The target was an addiction module antidote protein of the HigA family, from the Terrabacteria group of bacteria, and the binder was a nanobody. The site combined the target's N-terminal loop with an adjoining helical surface. Every structure and binding effect described here was computed, and none was measured.

Target sequence: MRVPTNRRPPHPGRILRKYFLDNLGIDQQQLANGIGVEYKRINSIVNERRDISEDTALRLAKYFGNTPGFWLNLQSVYNLYKAEQKVREELDKIRTFTVSSCTSEQIESDRITNIDKGDSSILANSPRDD

Starting nanobody: QVQLVESGGGLVQAGGSLRLSCAASGFYFNLYDAHWYRQAPGKEREWVAAITVILNRTHYADSVKGRFTISRDNAKNTVYLQMNSLKPEDTAVYYCNVTDTILYDEPYSYWGQGTQVTVSS

Predicted starting complex, target first:
């Protein structure tokens, strides 16, 4: 079975409410206190009015014992769907770059090298800071 | 392209151990529940173990409880089945499965091609 890209994913706030708060018997105030944020932030996320930020993802991951990537990937799936719906007509106008339209490897190499040389020559002389 | 590739099967004597691996690619692995199933010749495929995306909870069929351990490594996009104290009745093709139970109203499943485990007496 394929994962269709045209299916509407849930907002991450619904996942938080259904599978974490409701399933674990945690109310929104308890969560807000537990991760050190205001109730309004949690309420807005759970009511699908606010995105999960990197800060919130880190706090949720620490509290629930999962990873920030879980929360951020949920948000990314939702955001990508919404963005595609808004820009579909413009995306249809974009032609995919092809190597066959630029068959001369030398011409591509010269253009890229000239653009990067102004800034990257300074970085190439710098020692690494690690 | 979603891919699941099982490995680690083989021939082992009763009482031995094997560790199965299932490497995943082409999707957000950390948003999916992972399962192991098995199918012996002439029998229906049966569920063996699961590890959920919600809080990494593990579940086992009664026939393998205490002998098998499921685990996952999200950084490597891999789920494992550690099989200890193997019995001849554990002989089967073992299949990796991932299931989306949280992103959409209808669950989607993806299956690997399987790896043979043979336990001799």
């Amino acid at each position: 079975m394929r994962v269709p890209t045209n299916r509407r994913p849930p907002h991450p706030g619904r996942i938080l409410r259904k599978y974490f708060l409701d399933n674990l018997g945690i109310d929104q105030q308890q969560l807000a206190n537990g991760i050190g944020v205001e109730y309004k932030r949690i309420n807005s996320i759970v009511n699908e009015r606010r995105d999960i930020s990197e800060d919130t993802a880190l706090r949720l991951a620490k509290y629930f014992g999962n990873t920030p990537g879980f929360w951020l990937n949920l948000q990314s799936v939702y955001n990508l769907y919404k963005a595609e719906q808004k820009v579909r007509e413009e995306l249809d106008k974009i032609r995919t770059f092809t190597v066959s339209s630029c068959t001369s490897e030398q011409i591509e190499s010269d253009r890229i090298t000239n653009i990067d040389k102004g800034d990257s020559s300074i970085l190439a002389n710098s020692p690494r800071d690690d | 392209q979603v891919q699941l590739v099982e490995s680690g099967g083989g021939l082992v004597q009763a009482g031995g151990s094997l560790r199965l691996s299932c490497a995943a690619s082409g999707f957000y692995f950390n948003l999916y529940d992972a399962h192991w199933y098995r199918q012996a010749p002439g029998k229906e495929r049966e569920w063996v173990a699961a590890i959920t995306v919600i809080l990494n909870r593990t579940h086992y069929a009664d026939s393998v409880k205490g002998r098998f351990t499921i685990s996952r490594d999200n950084a490597k996009n891999t789920v494992y089945l550690q099989m200890n104290s193997l019995k001849p009745e554990d002989t089967a093709v073992y299949y990796c499965n991932v299931t989306d139970t949280i992103l959409y109203d209808e669950p989607y499943s993806y299956w690997g091609q399987g790896t043979q485990v043979t336990v001799s007496s």

Numbering ran sequentially along each chain, without an antibody scheme. In the starting model, CDR1 lay against target Phe70, Asn73, Leu74 and Val77, and CDR2 against Tyr19, Phe20, Leu24, Phe64 and Phe70. CDR3 stretched from target Ile15, Tyr19 and Phe70 to the loop carrying Met1, Pro4, Arg7 and Pro9. Each mutant was compared with the reference, meaning the best design up to that point. All mutations were in the nanobody.

Our calculations indicated that tryptophan in place of Leu31, phenylalanine in place of Ile102 and isoleucine in place of Leu103 together strongly disfavored complex formation. The mutant could not be placed reliably on the target. Leu31 in CDR1 had rested against target Phe70, Asn73 and Leu74, and Ile102 in CDR3 against Ile15, Tyr19 and Phe70, while Leu103 was peripheral. Two larger rings may have crowded the surface around Phe70, though no mutation was tested alone.

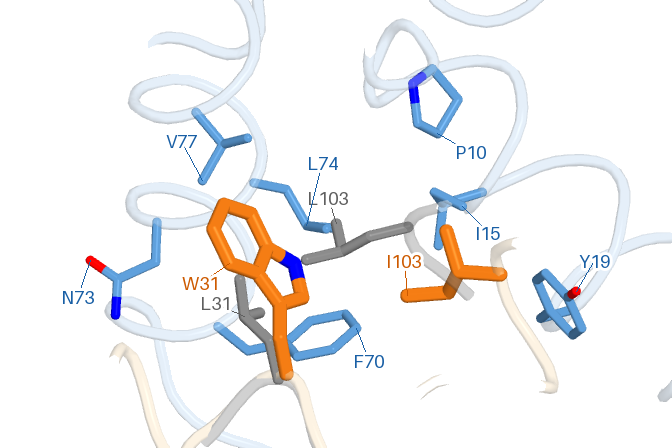
Tryptophan in place of Leu31 and isoleucine in place of Leu103, overlaid on the earlier pose near target Pro10, Phe70, Asn73 and Leu74, with old side chains gray, new ones orange and target residues blue. Dashes in these pictures mark polar contacts in a single prediction; the discussion ignores those that don't recur across predictions.

The thing to know about glutamate in place of Tyr108 is that it strengthened the predicted interaction. This CDR3 tyrosine had touched target Pro4 and Arg7 and hydrogen-bonded to the arginine. Glutamate gave up the proline but formed a salt bridge with Arg7. As the nanobody resettled, its Asp100 also paired with Arg7, its Asp105 paired with target Arg14, and its Tyr28 hydrogen-bonded to target Ser76. Negative charge appeared to suit this basic stretch, and the mutant became the reference.

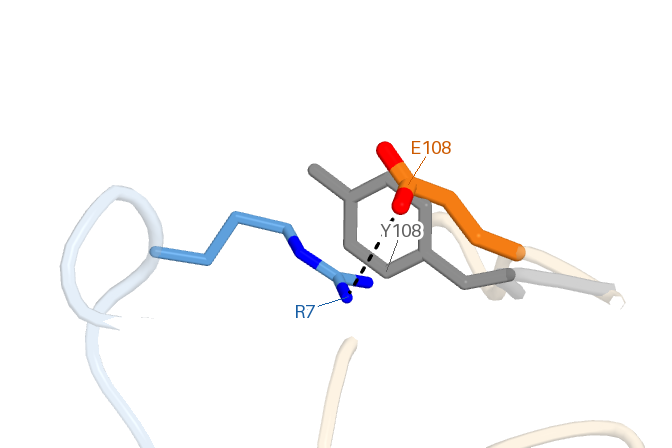
Glutamate in place of Tyr108 beside target Arg7, with the old binder overlaid on the new pose.

The predicted affinity conferred by proline in place of Asn30, glutamate in place of Val53 and isoleucine in place of Leu103 trailed far behind that of the reference. No trustworthy complex emerged. Asn30 in CDR1 had hydrogen-bonded to target Asn73 and the Gly69 backbone, which a proline side chain cannot do. Val53 in CDR2 had leaned on target Phe70, an unpromising place for a charge. Either change could have been responsible, and the one at Leu103 could not be excluded.

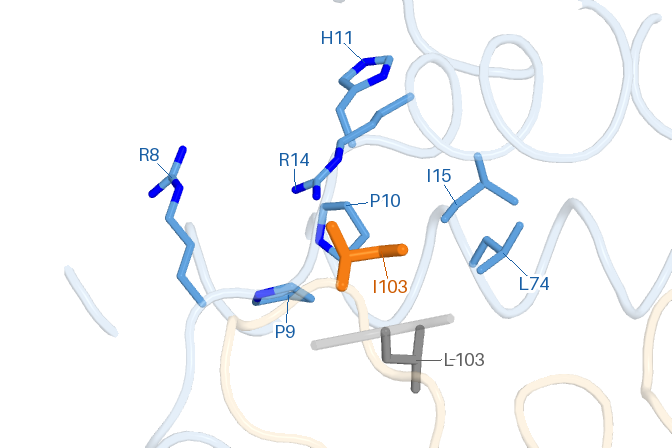
Isoleucine in place of Leu103, overlaid on the earlier pose near target Arg8, Pro9, Pro10 and Leu74.

With tyrosine in place of Ile54, serine in place of Ile102 and glutamine in place of Tyr104, modelled binding dropped sharply. The binding geometry was left unresolved. The two isoleucines had between them covered target Ile15, Tyr19, Phe20 and Phe70, and Tyr104 had lain along Arg7, Arg8 and Pro9. Serine and glutamine probably offered too little nonpolar surface, and tyrosine may have been too bulky at position 54.

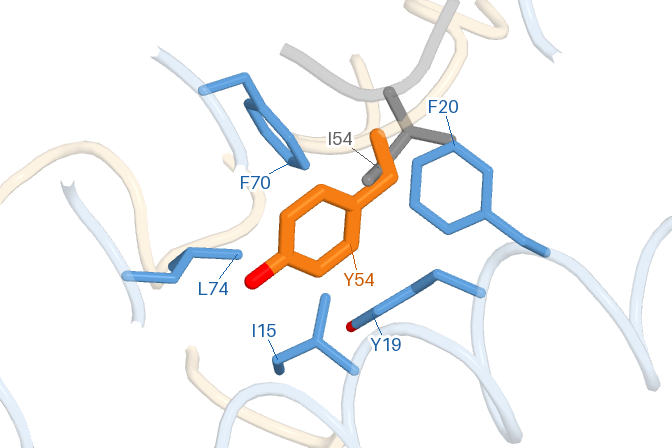
Tyrosine in place of Ile54, with target Ile15, Tyr19, Phe20 and Phe70.

The calculations indicated that valine in place of Phe27, with phenylalanine in place of Tyr104, disfavored complex formation. Phe27 in CDR1 had only grazed target Met1 and Arg2, and valine made no lasting contact. Phe104 kept the tyrosine's partners and added target Pro4, and nanobody Leu55 reached target Phe64. However, the nanobody moved, and its Tyr28 came away from target Ser76.

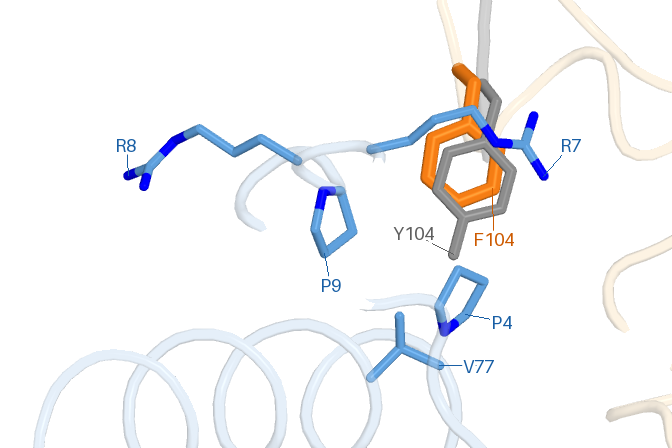
Phenylalanine in place of Tyr104, with target Pro4, Arg7, Arg8 and Pro9.

On its own, phenylalanine in place of Tyr104 weakened the predicted interaction. Again the ring added target Pro4, the nanobody shifted, and its Tyr28 lost the hydrogen bond to target Ser76. Removing the hydroxyl was therefore enough to incur a cost in this background, perhaps through that repositioning.

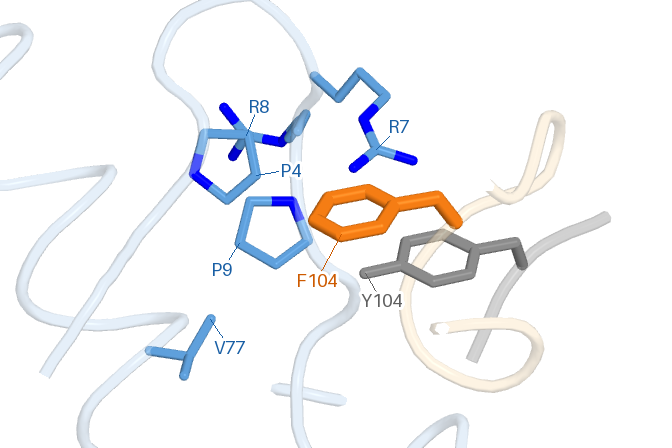
Phenylalanine in place of Tyr104, shown against target Pro4, Arg7, Arg8 and Pro9.

The computed affinity conferred by phenylalanine in place of Tyr104, aspartate in place of Glu106 and tryptophan in place of Tyr110 exceeded that of the reference. The contacts did not explain why. Phe104 touched target Arg7 and Pro9 but not Arg8, Asp106 kept the backbone hydrogen bond to Arg7, and Trp110 found no stable partner. Nanobody Asp105 even lost its salt bridge to target Arg14. Since Phe104 alone had been unfavorable, its CDR3 neighbors evidently mattered. All three mutations passed into the new reference.

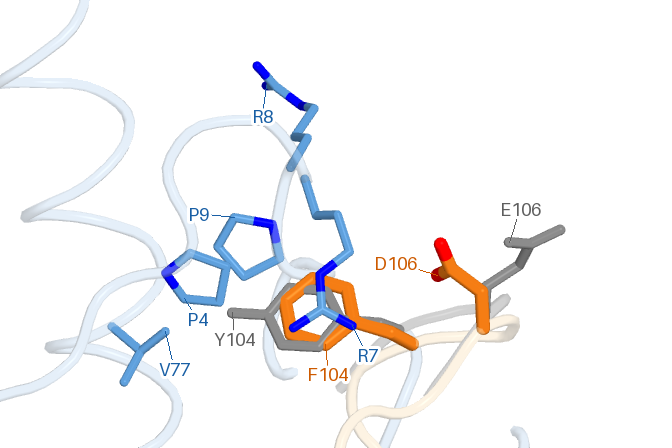
Phenylalanine in place of Tyr104 and aspartate in place of Glu106, with target Pro4, Arg7, Arg8 and Pro9.

With isoleucine in place of Phe104, binding fell steeply in the model. The branched side chain still reached target Arg7 but lost Pro9. Nanobody Asp100 also lost its salt bridge to Arg7, and Tyr28 separated from target Ser76. A flat ring seemed necessary to span the arginine and proline, and perhaps to hold the rest of the interface in register.

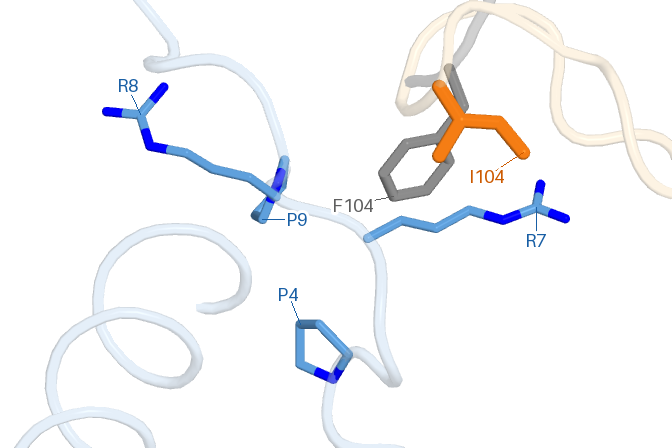
Isoleucine in place of Phe104, with target Pro4, Arg7, Arg8 and Pro9.

Our calculations showed tyrosine in place of Asn30 strongly disfavoring the complex. Tyrosine lay against target Asn73 and still hydrogen-bonded to it, but the bond to the Gly69 backbone disappeared, as did the contacts between nanobody Tyr28 and target Ser76. The compact amide probably fitted between its partners in a way the long ring could not.

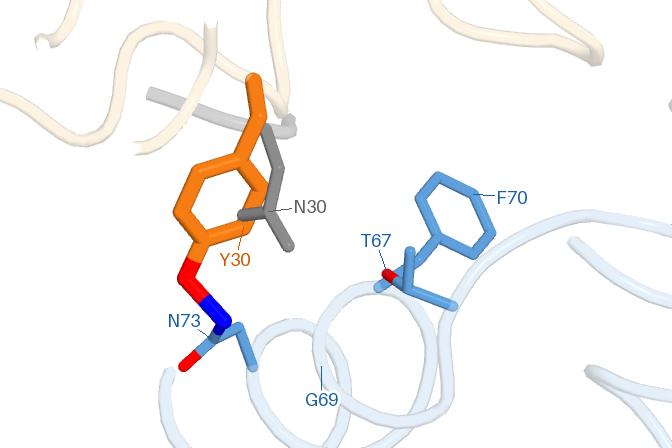
Tyrosine in place of Asn30, with target Thr67, Gly69, Phe70 and Asn73.

Asparagine in place of Gly26, serine in place of Thr101 and threonine in place of Pro107 together greatly weakened the predicted interaction. The original residues had only brushed target Arg2, Tyr19 and Arg7, respectively, and little changed beyond position 26 losing its faint contact. The contacts thus offered no real explanation. Glycine and proline both influence backbone conformation, so altered loop shapes were one possibility.

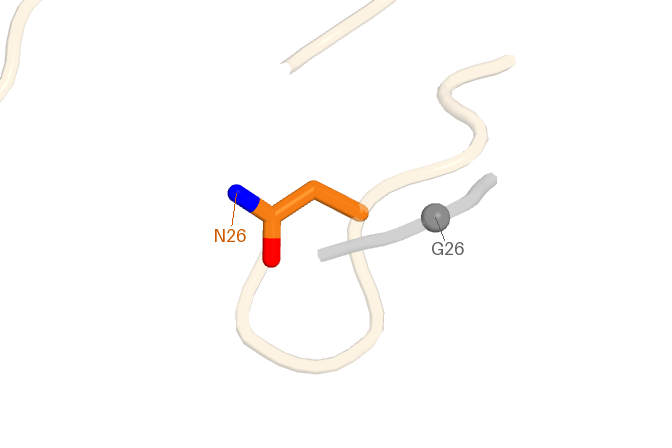
Asparagine in place of Gly26, with no target residue close enough to be drawn.

The expected affinity with leucine in place of Phe29, tyrosine in place of Phe104 and tyrosine in place of Trp110 roughly equaled that of the reference. Neither residue at position 29 engaged the target, and Tyr110 merely skimmed target Arg2. Tyr104 kept the ring contacts and added a hydrogen bond to the Arg7 backbone. Nanobody Asp105 regained target Arg14, while Tyr28 lost target Ser76. These changes may have offset one another, and the reference was retained.

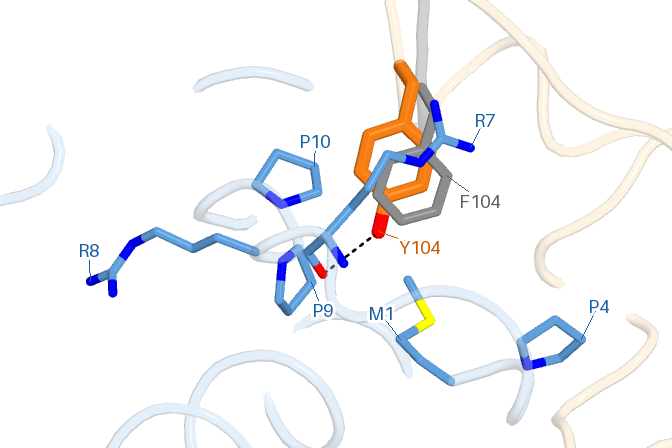
Tyrosine in place of Phe104, with target Pro4, Arg7, Arg8 and Pro9.

With phenylalanine in place of both Tyr28 and Leu55, modelled binding rose. Phe28 in CDR1 gave up the hydrogen bond to target Ser76 but stayed against Asn73, Ser76 and Val77 and added Val3. In CDR2, Leu55 had been at the fringe of target Leu24 and Phe64, whereas Phe55 settled against Phe20 and Leu24. Nanobody Val2 also met target Met1, and Ile54 reached target Phe70. Fuller hydrophobic coverage was a plausible cause, and both mutations were carried into the new reference.

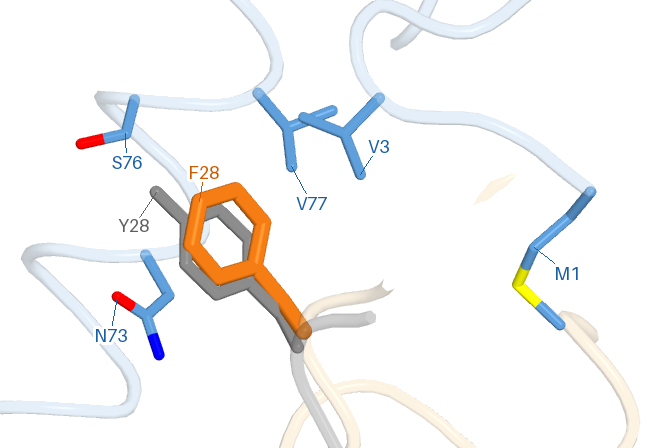
Phenylalanine in place of Tyr28, with target Val3, Asn73, Ser76 and Val77.

The calculations indicated that tyrosine in place of each of Phe28, Phe104 and Trp110 was about neutral toward complex formation. Tyr28 hydrogen-bonded to target Ser76 and the Met1 backbone, and Tyr104 kept the phenylalanine's partners. As the nanobody shifted, position 110, Val2 and Tyr32 lost their contacts with target Met1, and Leu103 left target Pro10. The reference stood, but this mutant still carried Phe55, hinting that it had contributed more than Phe28 to the earlier gain.

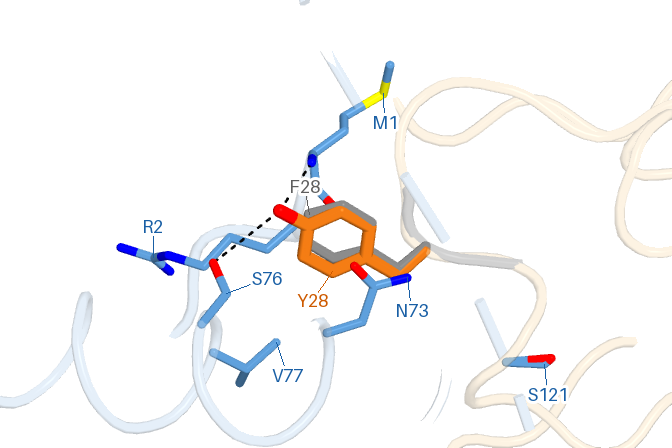
Tyrosine in place of Phe28 near target Met1, Asn73, Ser76 and Val77, with the old binder overlaid on the new pose.

Glycine in place of Leu31, combined with threonine in place of Asp105, severely weakened the predicted interaction. The model found no dependable way to seat this mutant. Glycine removed the side chain that had covered target Phe70, Asn73 and Leu74, and threonine removed a charge that in this reference paired with target Lys18. Both losses were plausible causes and could not be separated.

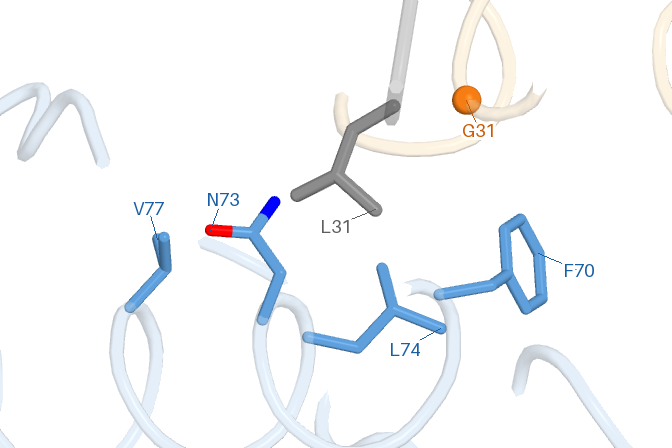
Glycine in place of Leu31, with target Phe70, Asn73, Leu74 and Val77.

The predicted affinity conferred by tyrosine in place of Phe28, glycine in place of Asn56 and isoleucine in place of Thr101 trailed that of the reference. Tyr28 hydrogen-bonded to target Ser76 but lost Val3, and position 56 in CDR2 stayed clear of the target. Ile101 engaged target Tyr19 and Phe70, where threonine had only brushed Tyr19. However, the nanobody moved, and although CDR3 gained contacts with target Pro10 and Arg14, Val53 left Phe70 and Asp100 lost its salt bridge to Arg7. The new contacts seemingly came at the expense of more useful ones.

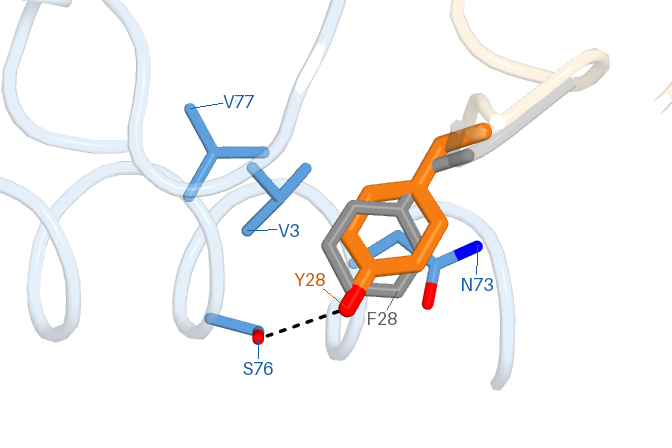
Tyrosine in place of Phe28, with target Val3, Asn73, Ser76 and Val77.

With threonine in place of Tyr32, tyrosine in place of Phe55 and asparagine in place of Asp100, computed binding dropped a long way. Thr32 in CDR1 no longer reached target Met1, and in the altered orientation neither did nanobody Val2 or Trp110. Tyr55 kept target Leu24 and hydrogen-bonded to the Tyr19 backbone but left Phe20. Neutral Asn100 could not sustain the salt bridge to target Arg7. Any of these losses might have contributed.

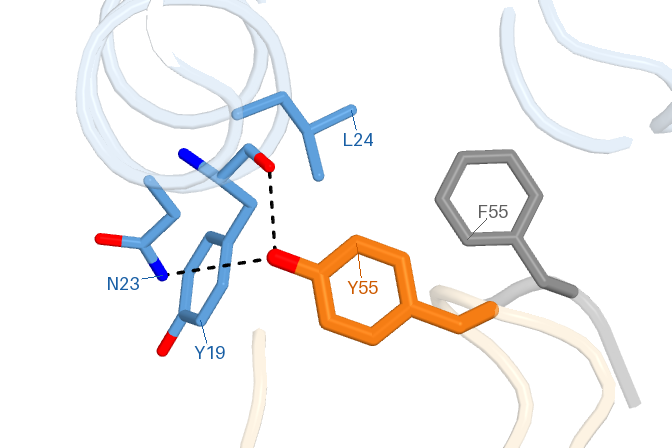
Tyrosine in place of Phe55 near target Tyr19, Asn23 and Leu24, with the old binder overlaid on the new pose.

Our calculations indicated that threonine in place of Asp100, leucine in place of Ile102 and valine in place of Trp110 strongly disfavored complex formation. Leu102 kept target Tyr19 and Phe70 and added Ile15, but Thr100 lost Arg7 and Val110 lost Met1. The nanobody repositioned and exchanged several contacts around the target's N-terminus. Removing the charge at position 100 had again accompanied a large decline, though never as a lone mutation.

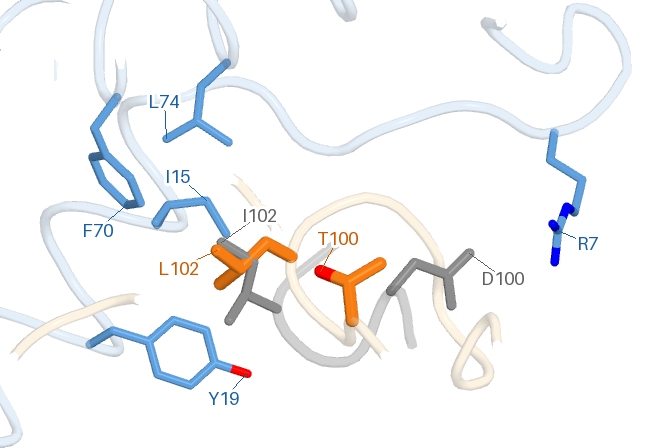
Leucine in place of Ile102 and threonine in place of Asp100, with target Arg7, Ile15, Tyr19 and Phe70.

Tyrosine in place of Phe28, with glycine in place of Asn56, left the predicted interaction essentially alone. With some movement of the nanobody, Tyr28 traded contact with target Val3 for a hydrogen bond to Ser76, and Gly56 made no lasting contact. Because the same pair had fared worse when accompanied by Ile101, the isoleucine was the likely cause of that decline. The reference was unchanged.

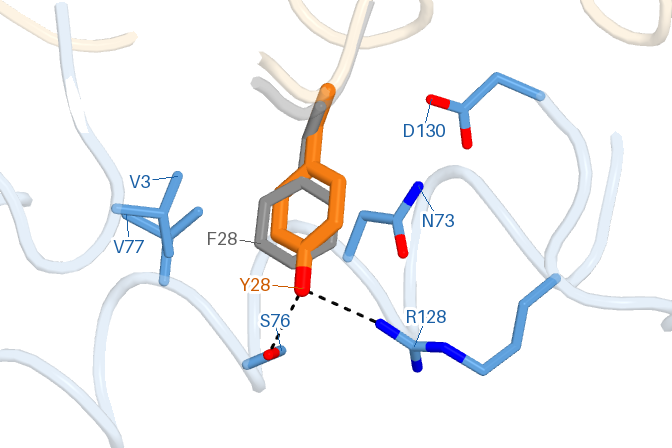
Tyrosine in place of Phe28, shown against target Val3, Asn73, Ser76 and Val77.

The best design overall carried phenylalanine in place of Tyr28, Leu55 and Tyr104, aspartate in place of Glu106, glutamate in place of Tyr108 and tryptophan in place of Tyr110. Its interface was modelled with confidence, and its predicted binding was far better than that of the starting nanobody.

Final nanobody: QVQLVESGGGLVQAGGSLRLSCAASGFFFNLYDAHWYRQAPGKEREWVAAITVIFNRTHYADSVKGRFTISRDNAKNTVYLQMNSLKPEDTAVYYCNVTDTILFDDPESWWGQGTQVTVSS

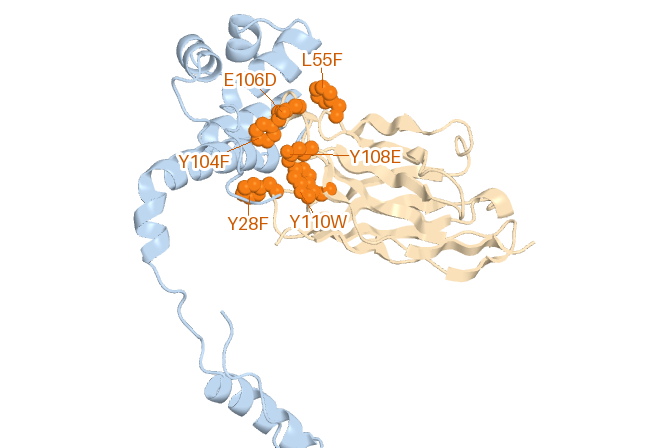
The whole final complex, with the target pale blue, the nanobody pale orange and side chains that differ from the start as orange spheres.

Taken together, the predictions favored acidic CDR3 side chains facing the target's basic residues: Glu108 and Asp100 at Arg7 and, less certainly, Asp105 near Arg14 or Lys18. They favored an aromatic ring at position 104 across target Arg7 and Pro9, with the choice of phenylalanine or tyrosine depending on its neighbors. On the helices, they favored the compact Asn30 bonding to target Gly69 and Asn73, aliphatic Leu31, Val53, Ile54 and Ile102 around target Tyr19 and Phe70, and Phe55 against target Phe20 and Leu24. Position 28 accepted either phenylalanine or tyrosine, so its hydrogen bond to target Ser76 appeared dispensable.

The clearest things to avoid, by these predictions, were isoleucine at position 104, tyrosine at position 30 and isoleucine at position 101. Evidence from combined mutations also argued against neutralizing Asp100, changing the size or polarity of the side chains around target Phe70 substantially, and assuming that loop residues with little target contact were free to vary.